User: The target is the tetratricopeptide repeat-containing protein from Myroides marinus.

Target sequence: MSIECIRHIENSCEIKQRLALEQESQNNYTVAINYYLEALGRIELLCSSYNAYIELGPSLYIQYIETSLKLAKLYKKEDHYDKYHAVIHKIKSFIINLKSTLNNNKTILNQLNSITEKIN

Starting antibody Fv, numbered sequentially along each chain (H: heavy, L: light): VH: QVQLQESGPGLVAPSQSLSITCTVSGFSLSIRSVNWVRQPPGKGLEWLGMILSSGRTFYNSALKSRLSISKDNSKSQVFLKMNSLHTDDTARYYCARSLGSRGLYWGQGTTLTVSS VL: DIVLTQSPASLSASVGETVTITCRASGNIDDELAWYQQKQGKSPQLLVYYAKSLADGVPSRFSGSGSGTQYSLKINSLQPEDFGSYYCQHSYSYPWTFGGGTKLEIK

This is the structural model for those sequences.
């Protein structure tokens, strides 16, 4: 994946997140969910690329977690509790794996610990 | 129009079991969650538990050992069962549809009296 | 379990007055708080959801506020039909819990 491709995907992800926040602020939760799913698709594509990780760093994993938490919150608001619980379980498993893989990066570990305290 | 109607035995002896049925209309149990709440005479509201669209259940921590919530999607019915009744279980029992972040929409409730 | 503490437990006020009922959570509930009105002999009715949003058909004299662990319900210009009990309820974590209630009496 080229640096130019990484930038295009990153920009597209940012646009989808902005659209999701706009719809969420208007209580259009179904539309906001769809935009967050589109943003997550772009983040997952970046996460599957070694070049994207080198270019963007481990903050990419924090972005995945935070965007997924925003999605989970909307599922809960829309009485989609089963989907909410599925996303929370996925996030918790992902954090456990990151902590074991990145055990010598204190900055990311502190961020993961802070996020874990917020998850209920 | 959304409606929830509770029906139960009215009067039950201590140590017996309770079964209350919530019959719903205007929404699907395959999509929406339902809660059970009770209110003793002259007292506040107490959450008993809920059943999700999937059939997963969550219960009040203090009552969990005595409660069971189940449903039949095809009959549009949710069931509350409670074992080992005490006189303290005398209350009005409500079922309520969850609207997610928009709170609960309540049935009329049914009164249970636990007395010898 | 998150405990919701409502205050006051009872309140007496005249028509036209403004009253405020508070709800304090023992932990963060991230605005996942609803307010219900219960008139004598009736089922609870939703007033406010997600801390600040009015339910359909609720008069604009009702408003919710707060965040984190501190929440309030305000009733401007009390009307005779506002008599009854008020409950806060959180849906942040299991079990869901209610506040102890506030009985509002109109003079």

Advisor: The structures and binding effects described here, however plausible, are only computed predictions, not measurements.

User: H:S53 in CDR-H2 hydrogen-bonds to target D82, and H:R56 grazes D82 and H85. Are H:S53Y and H:R56Y together likely to hurt the interaction?

Advisor: Yes, they are predicted to hurt it badly, leaving no reliable pose. A tyrosine may not fit where serine meets D82, but either mutation could be responsible.

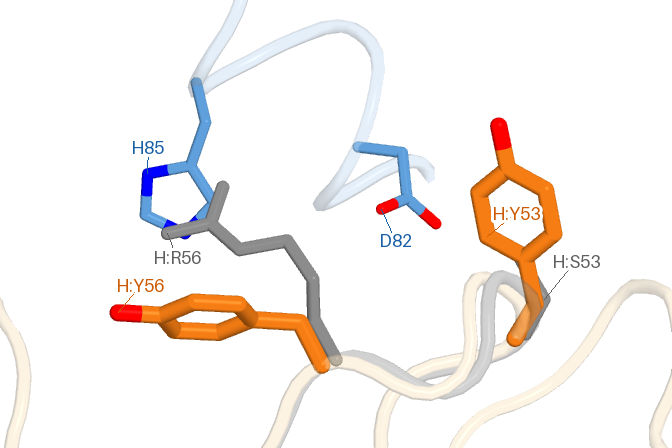
H:S53Y and H:R56Y near target D82 and H85, overlaid on the earlier pose, with old side chains gray, new ones orange and target residues blue. These views use one predicted model apiece and draw its polar contacts as dashes; the text counts only contacts that most of the models share.

User: L:E32 forms a salt bridge with target K76, and L:Y50 rests against K77. Does the variant with L:E32D and L:Y50G lose affinity?

Advisor: Yes, predicted affinity falls, and the pose becomes uncertain. The shorter aspartate may not reach K76, and glycine offers K77 no ring to lie against.

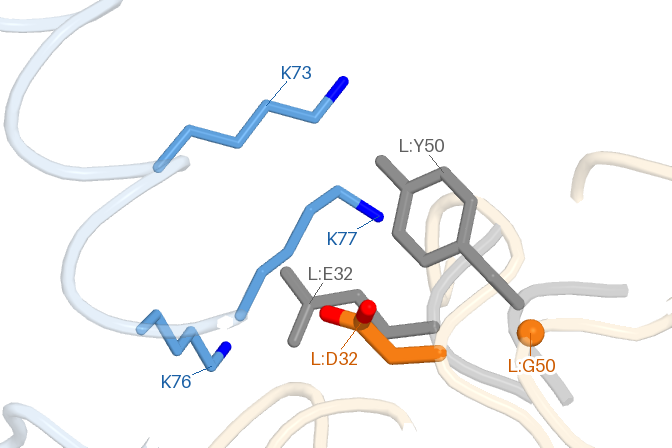
L:E32D and L:Y50G with target K73, K76 and K77.

User: H:G100 in CDR-H3 lightly contacts target K76, K77, D79 and Y81. Does H:G100L reduce binding?

Advisor: Yes, predicted binding drops sharply, with no dependable pose. There is probably no room for leucine here, or the loop needs glycine's backbone freedom.

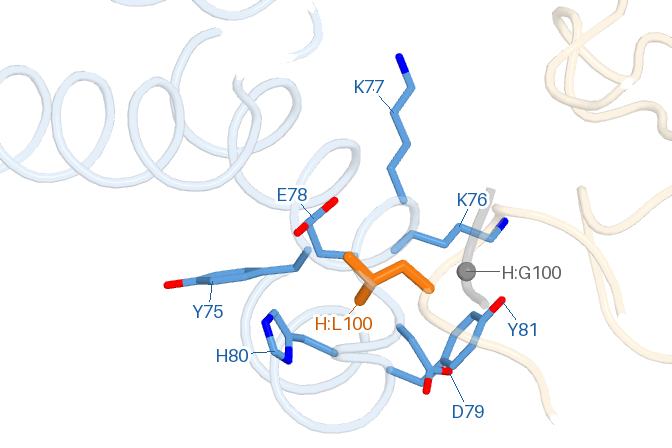
H:G100L overlaid on the earlier pose, beside target residues Y75 to Y81.

User: H:R56 skims target D82 and H85, while L:A55 has no steady contact. Do H:R56E and L:A55E together gain affinity?

Advisor: No, they greatly reduce predicted affinity, and the antibody cannot be placed with confidence. Glutamate near D82 could be repelled, though neither mutation is tested alone.

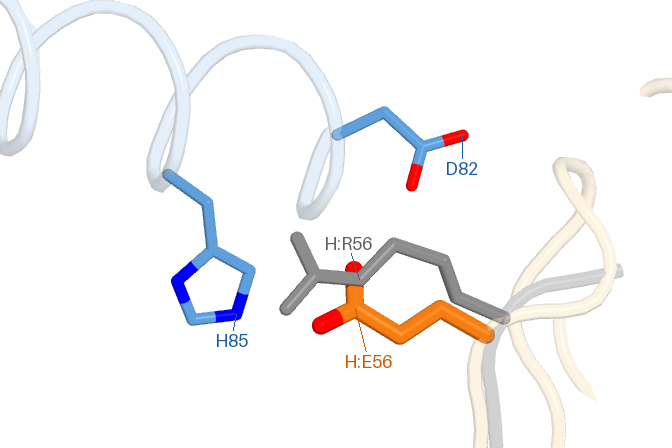
H:R56E with target D82 and H85.

User: H:I31 in CDR-H1 just brushes target D79. Is the antibody a worse binder after H:I31K?

Advisor: No, it is predicted to bind better, and this variant becomes the reference. The lysine also only brushes D79, so contacts don't explain the gain. Longer-range attraction to that acidic residue is one possibility.

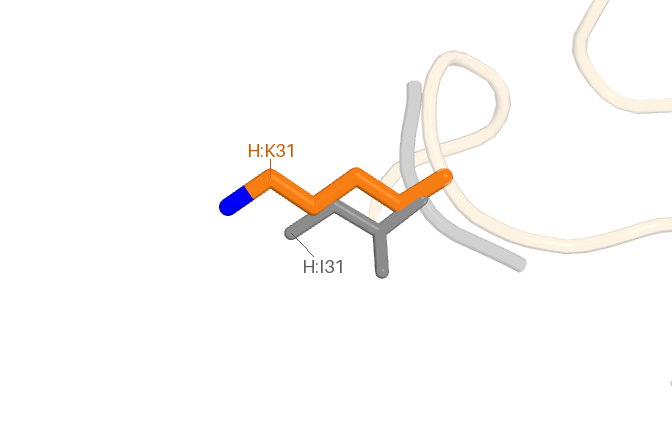
H:I31K, with no target residue close enough to be drawn.

User: H:S53 and H:S54 both hydrogen-bond to target D82. After H:S53Q and H:S54T, how well does the antibody bind?

Advisor: Far less well than the reference, by prediction, and without a trustworthy pose. Both replacements can still donate hydrogen bonds, so added bulk around D82 may be the trouble.

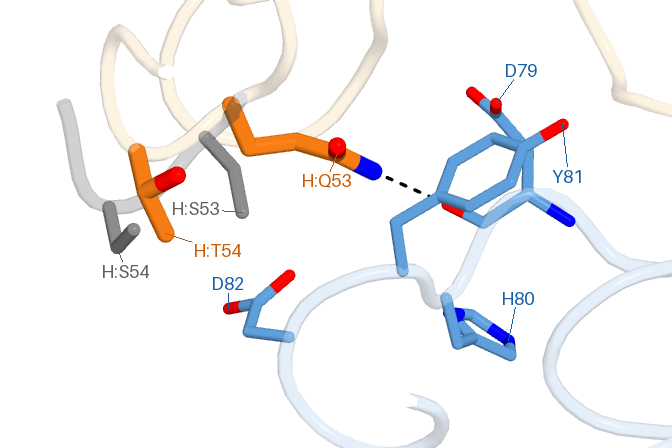
H:S53Q and H:S54T with target D79, H80, Y81 and D82.

User: H:S33 hydrogen-bonds to target D79 through backbone and side chain, and L:Y50 lies against K77. Are H:S33K and L:Y50K likely to hurt the interaction?

Advisor: Yes, severely, according to the prediction, which finds no convincing pose. Lysine may be too long for the spot beside D79 despite its complementary charge, and L:K50 could repel K77.

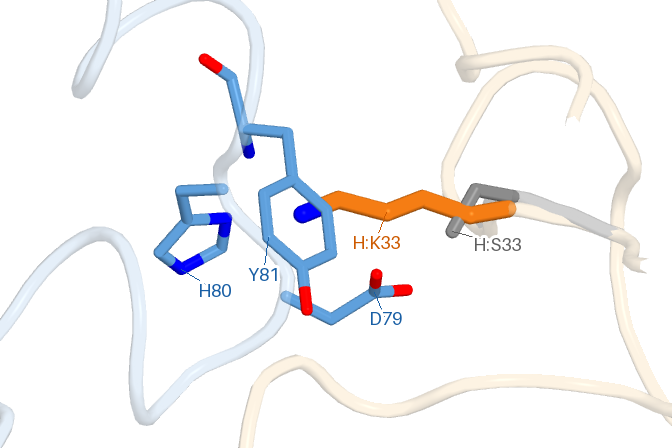
H:S33K overlaid on the earlier pose, with target D79, H80 and Y81.

User: L:S91 in CDR-L3 makes only faint contact with target K76. Does the L:S91N variant lose affinity?

Advisor: No, predicted affinity is about the same, so the reference stays. L:N91 hydrogen-bonds to K76 through its backbone, which needs no particular side chain and may explain why little changes.

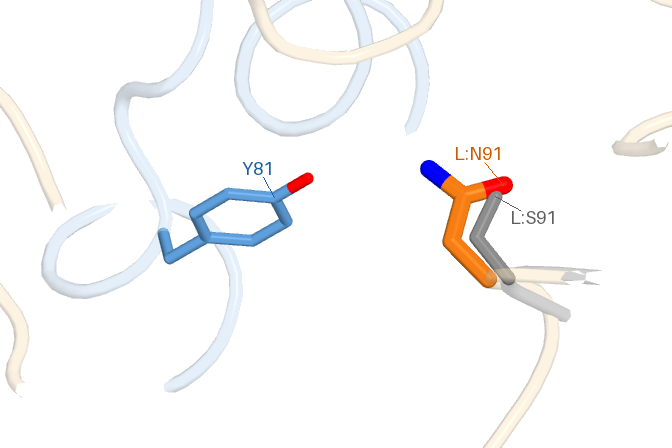
L:S91N with target Y81.

User: H:L52 sits against target Y81 and D82. Does H:L52Y reduce binding?

Advisor: Yes, modelled binding falls steeply and no pose is well supported. Leucine probably fits this space closely, whereas a longer, rigid ring does not.

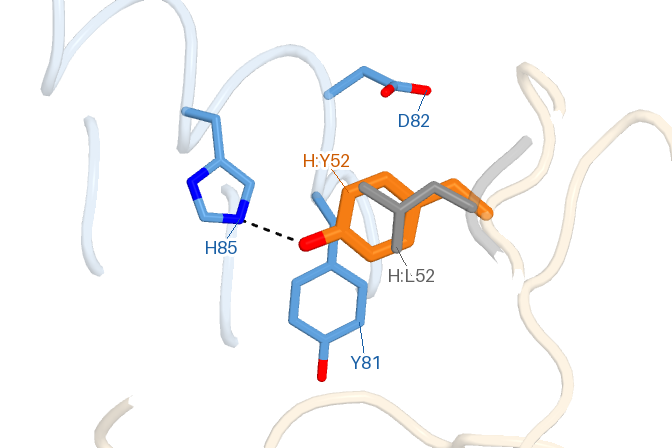
H:L52Y with target Y81, D82 and H85.

User: L:W96 leans on target Y81. Is L:W96Y a gain-of-affinity mutation?

Advisor: No, it reduces predicted affinity. The tyrosine only grazes K76 and Y81, while L:Y92 trades a hydrogen bond to target N120 for one to the backbone of K118. Tryptophan's broader ring probably covers Y81 better.

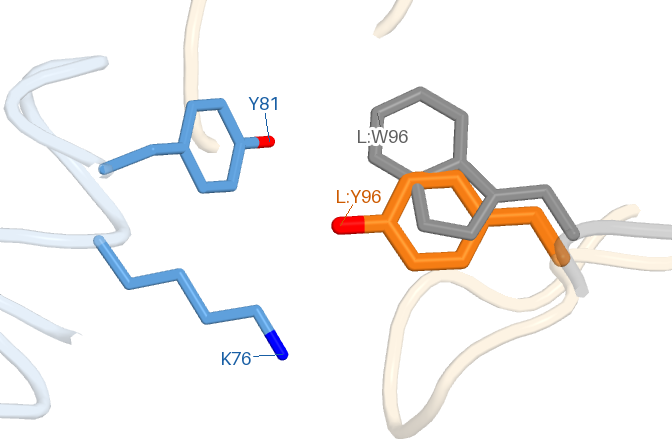
L:W96Y with target K76 and Y81.

User: H:S101 in CDR-H3 rests against target K77. Is the antibody a worse binder than the reference after H:S101Y?

Advisor: No, it is predicted to bind about the same, and the reference stays. The tyrosine contacts target Y29 and K77, with a backbone-to-backbone hydrogen bond to K77. There seems to be room here, though these contacts bring no clear gain.

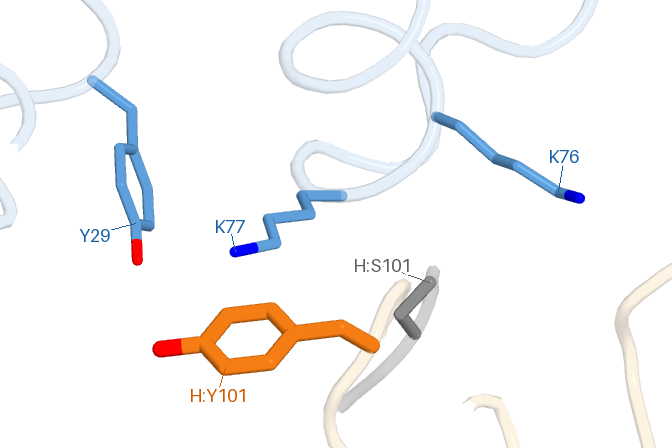
H:S101Y with target Y29, K76 and K77.

User: Return to H:S33, bonded to target D79, and L:Y50, against K77. After H:S33R and L:Y50F, how well does the antibody bind?

Advisor: Much less well, the prediction says, with no settled pose. Phenylalanine keeps the ring, so arginine crowding D79 is the likelier cause, although the lost tyrosine hydroxyl could matter too.

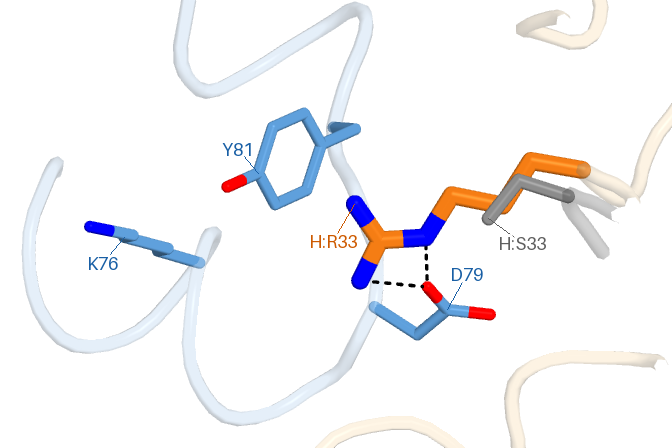
H:S33R with target K76, D79 and Y81.

User: Starting from the same contacts, H:S33 with target D79 and H:S101 with K77, are H:S33T and H:S101L likely to hurt the interaction?

Advisor: No, they are predicted to help, and both enter the reference. Threonine keeps both hydrogen bonds to D79. Leucine lies against target K73, K76 and K77, and K73 gains a salt bridge with L:E32 and contact with L:Y50. Leucine may suit the lysines' hydrocarbon stems, but the credit belongs to the pair.

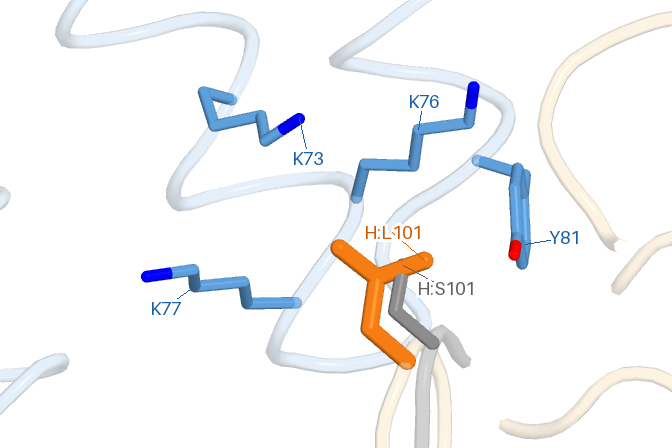
H:S101L with target K73, K76, K77 and Y81.

User: H:L52 contacts target Y81 and D82, and H:S98 hydrogen-bonds to D79. Does the variant with H:L52G and H:S98Y lose affinity?

Advisor: Yes, a great deal of predicted affinity is lost, and the pose is unresolved. Glycine may leave a hollow beside Y81, tyrosine may crowd D79, or both.

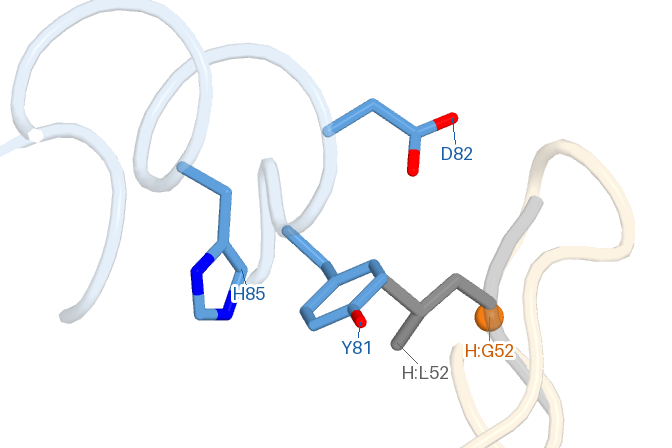
H:L52G with target Y81, D82 and H85.

User: Does H:S98G alone, replacing that serine bonded to target D79, reduce binding?

Advisor: No, it increases predicted binding and joins the reference. Glycine gives up the hydrogen bond and scarcely meets D79, but H:R32 now presses against D79, and H:T33 against D79 and Y81. Removing the side chain may let CDR-H1 settle closer.

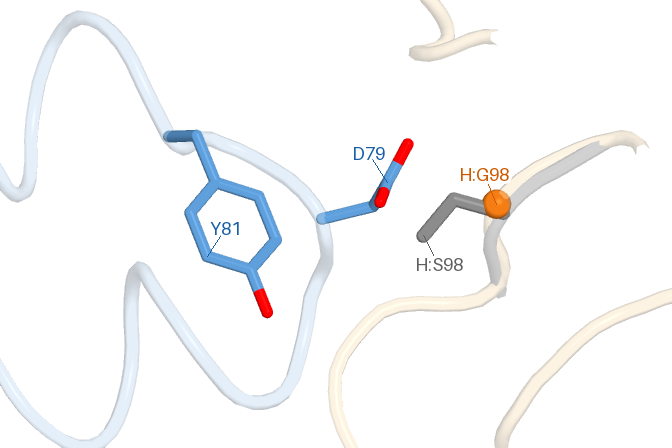
H:S98G with target D79 and Y81.

User: Which design is best overall?

Advisor: The one carrying H:I31K, H:S33T, H:S98G and H:S101L. It is predicted to bind far better than the start, with a confidently modelled interface.

Its sequence: VH: QVQLQESGPGLVAPSQSLSITCTVSGFSLSKRTVNWVRQPPGKGLEWLGMILSSGRTFYNSALKSRLSISKDNSKSQVFLKMNSLHTDDTARYYCARGLGLRGLYWGQGTTLTVSS VL: DIVLTQSPASLSASVGETVTITCRASGNIDDELAWYQQKQGKSPQLLVYYAKSLADGVPSRFSGSGSGTQYSLKINSLQPEDFGSYYCQHSYSYPWTFGGGTKLEIK

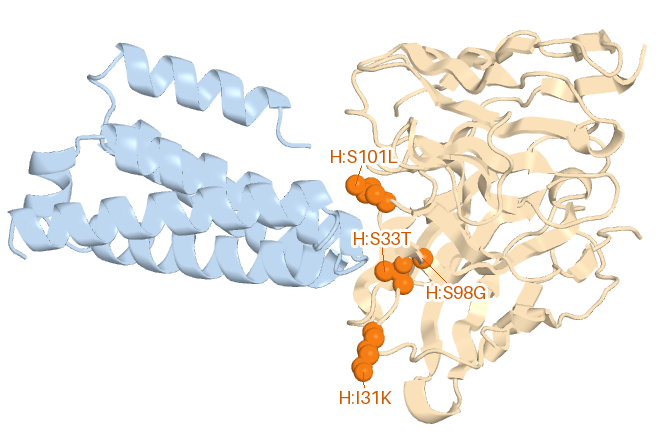
The whole final complex, with the target pale blue, the antibody pale orange and side chains that differ from the start as orange spheres.

User: What does this target want from a binder?

Advisor: Around target D79 and D82, the predictions favor small residues and backbone hydrogen bonds: threonine at H:33, serines at H:53 and H:54, and glycines at H:98 and H:100, with lysine nearby at H:31. For target Y81 they favor H:L52 and the broad ring of L:W96, while H:F58 and L:Y94 meet H85. Target K73, K76 and K77 suit a mix of acidic partners, L:D30 and L:E32, and nonpolar surface from H:L101 and L:Y50.

They disfavor enlarging H:G100 or H:L52 and shrinking L:W96. On the weaker evidence of paired mutations, also avoid long or bulky residues at H:33, H:53 and H:98, even when their charge complements the target, and be wary of replacing H:R56, L:E32 or L:Y50.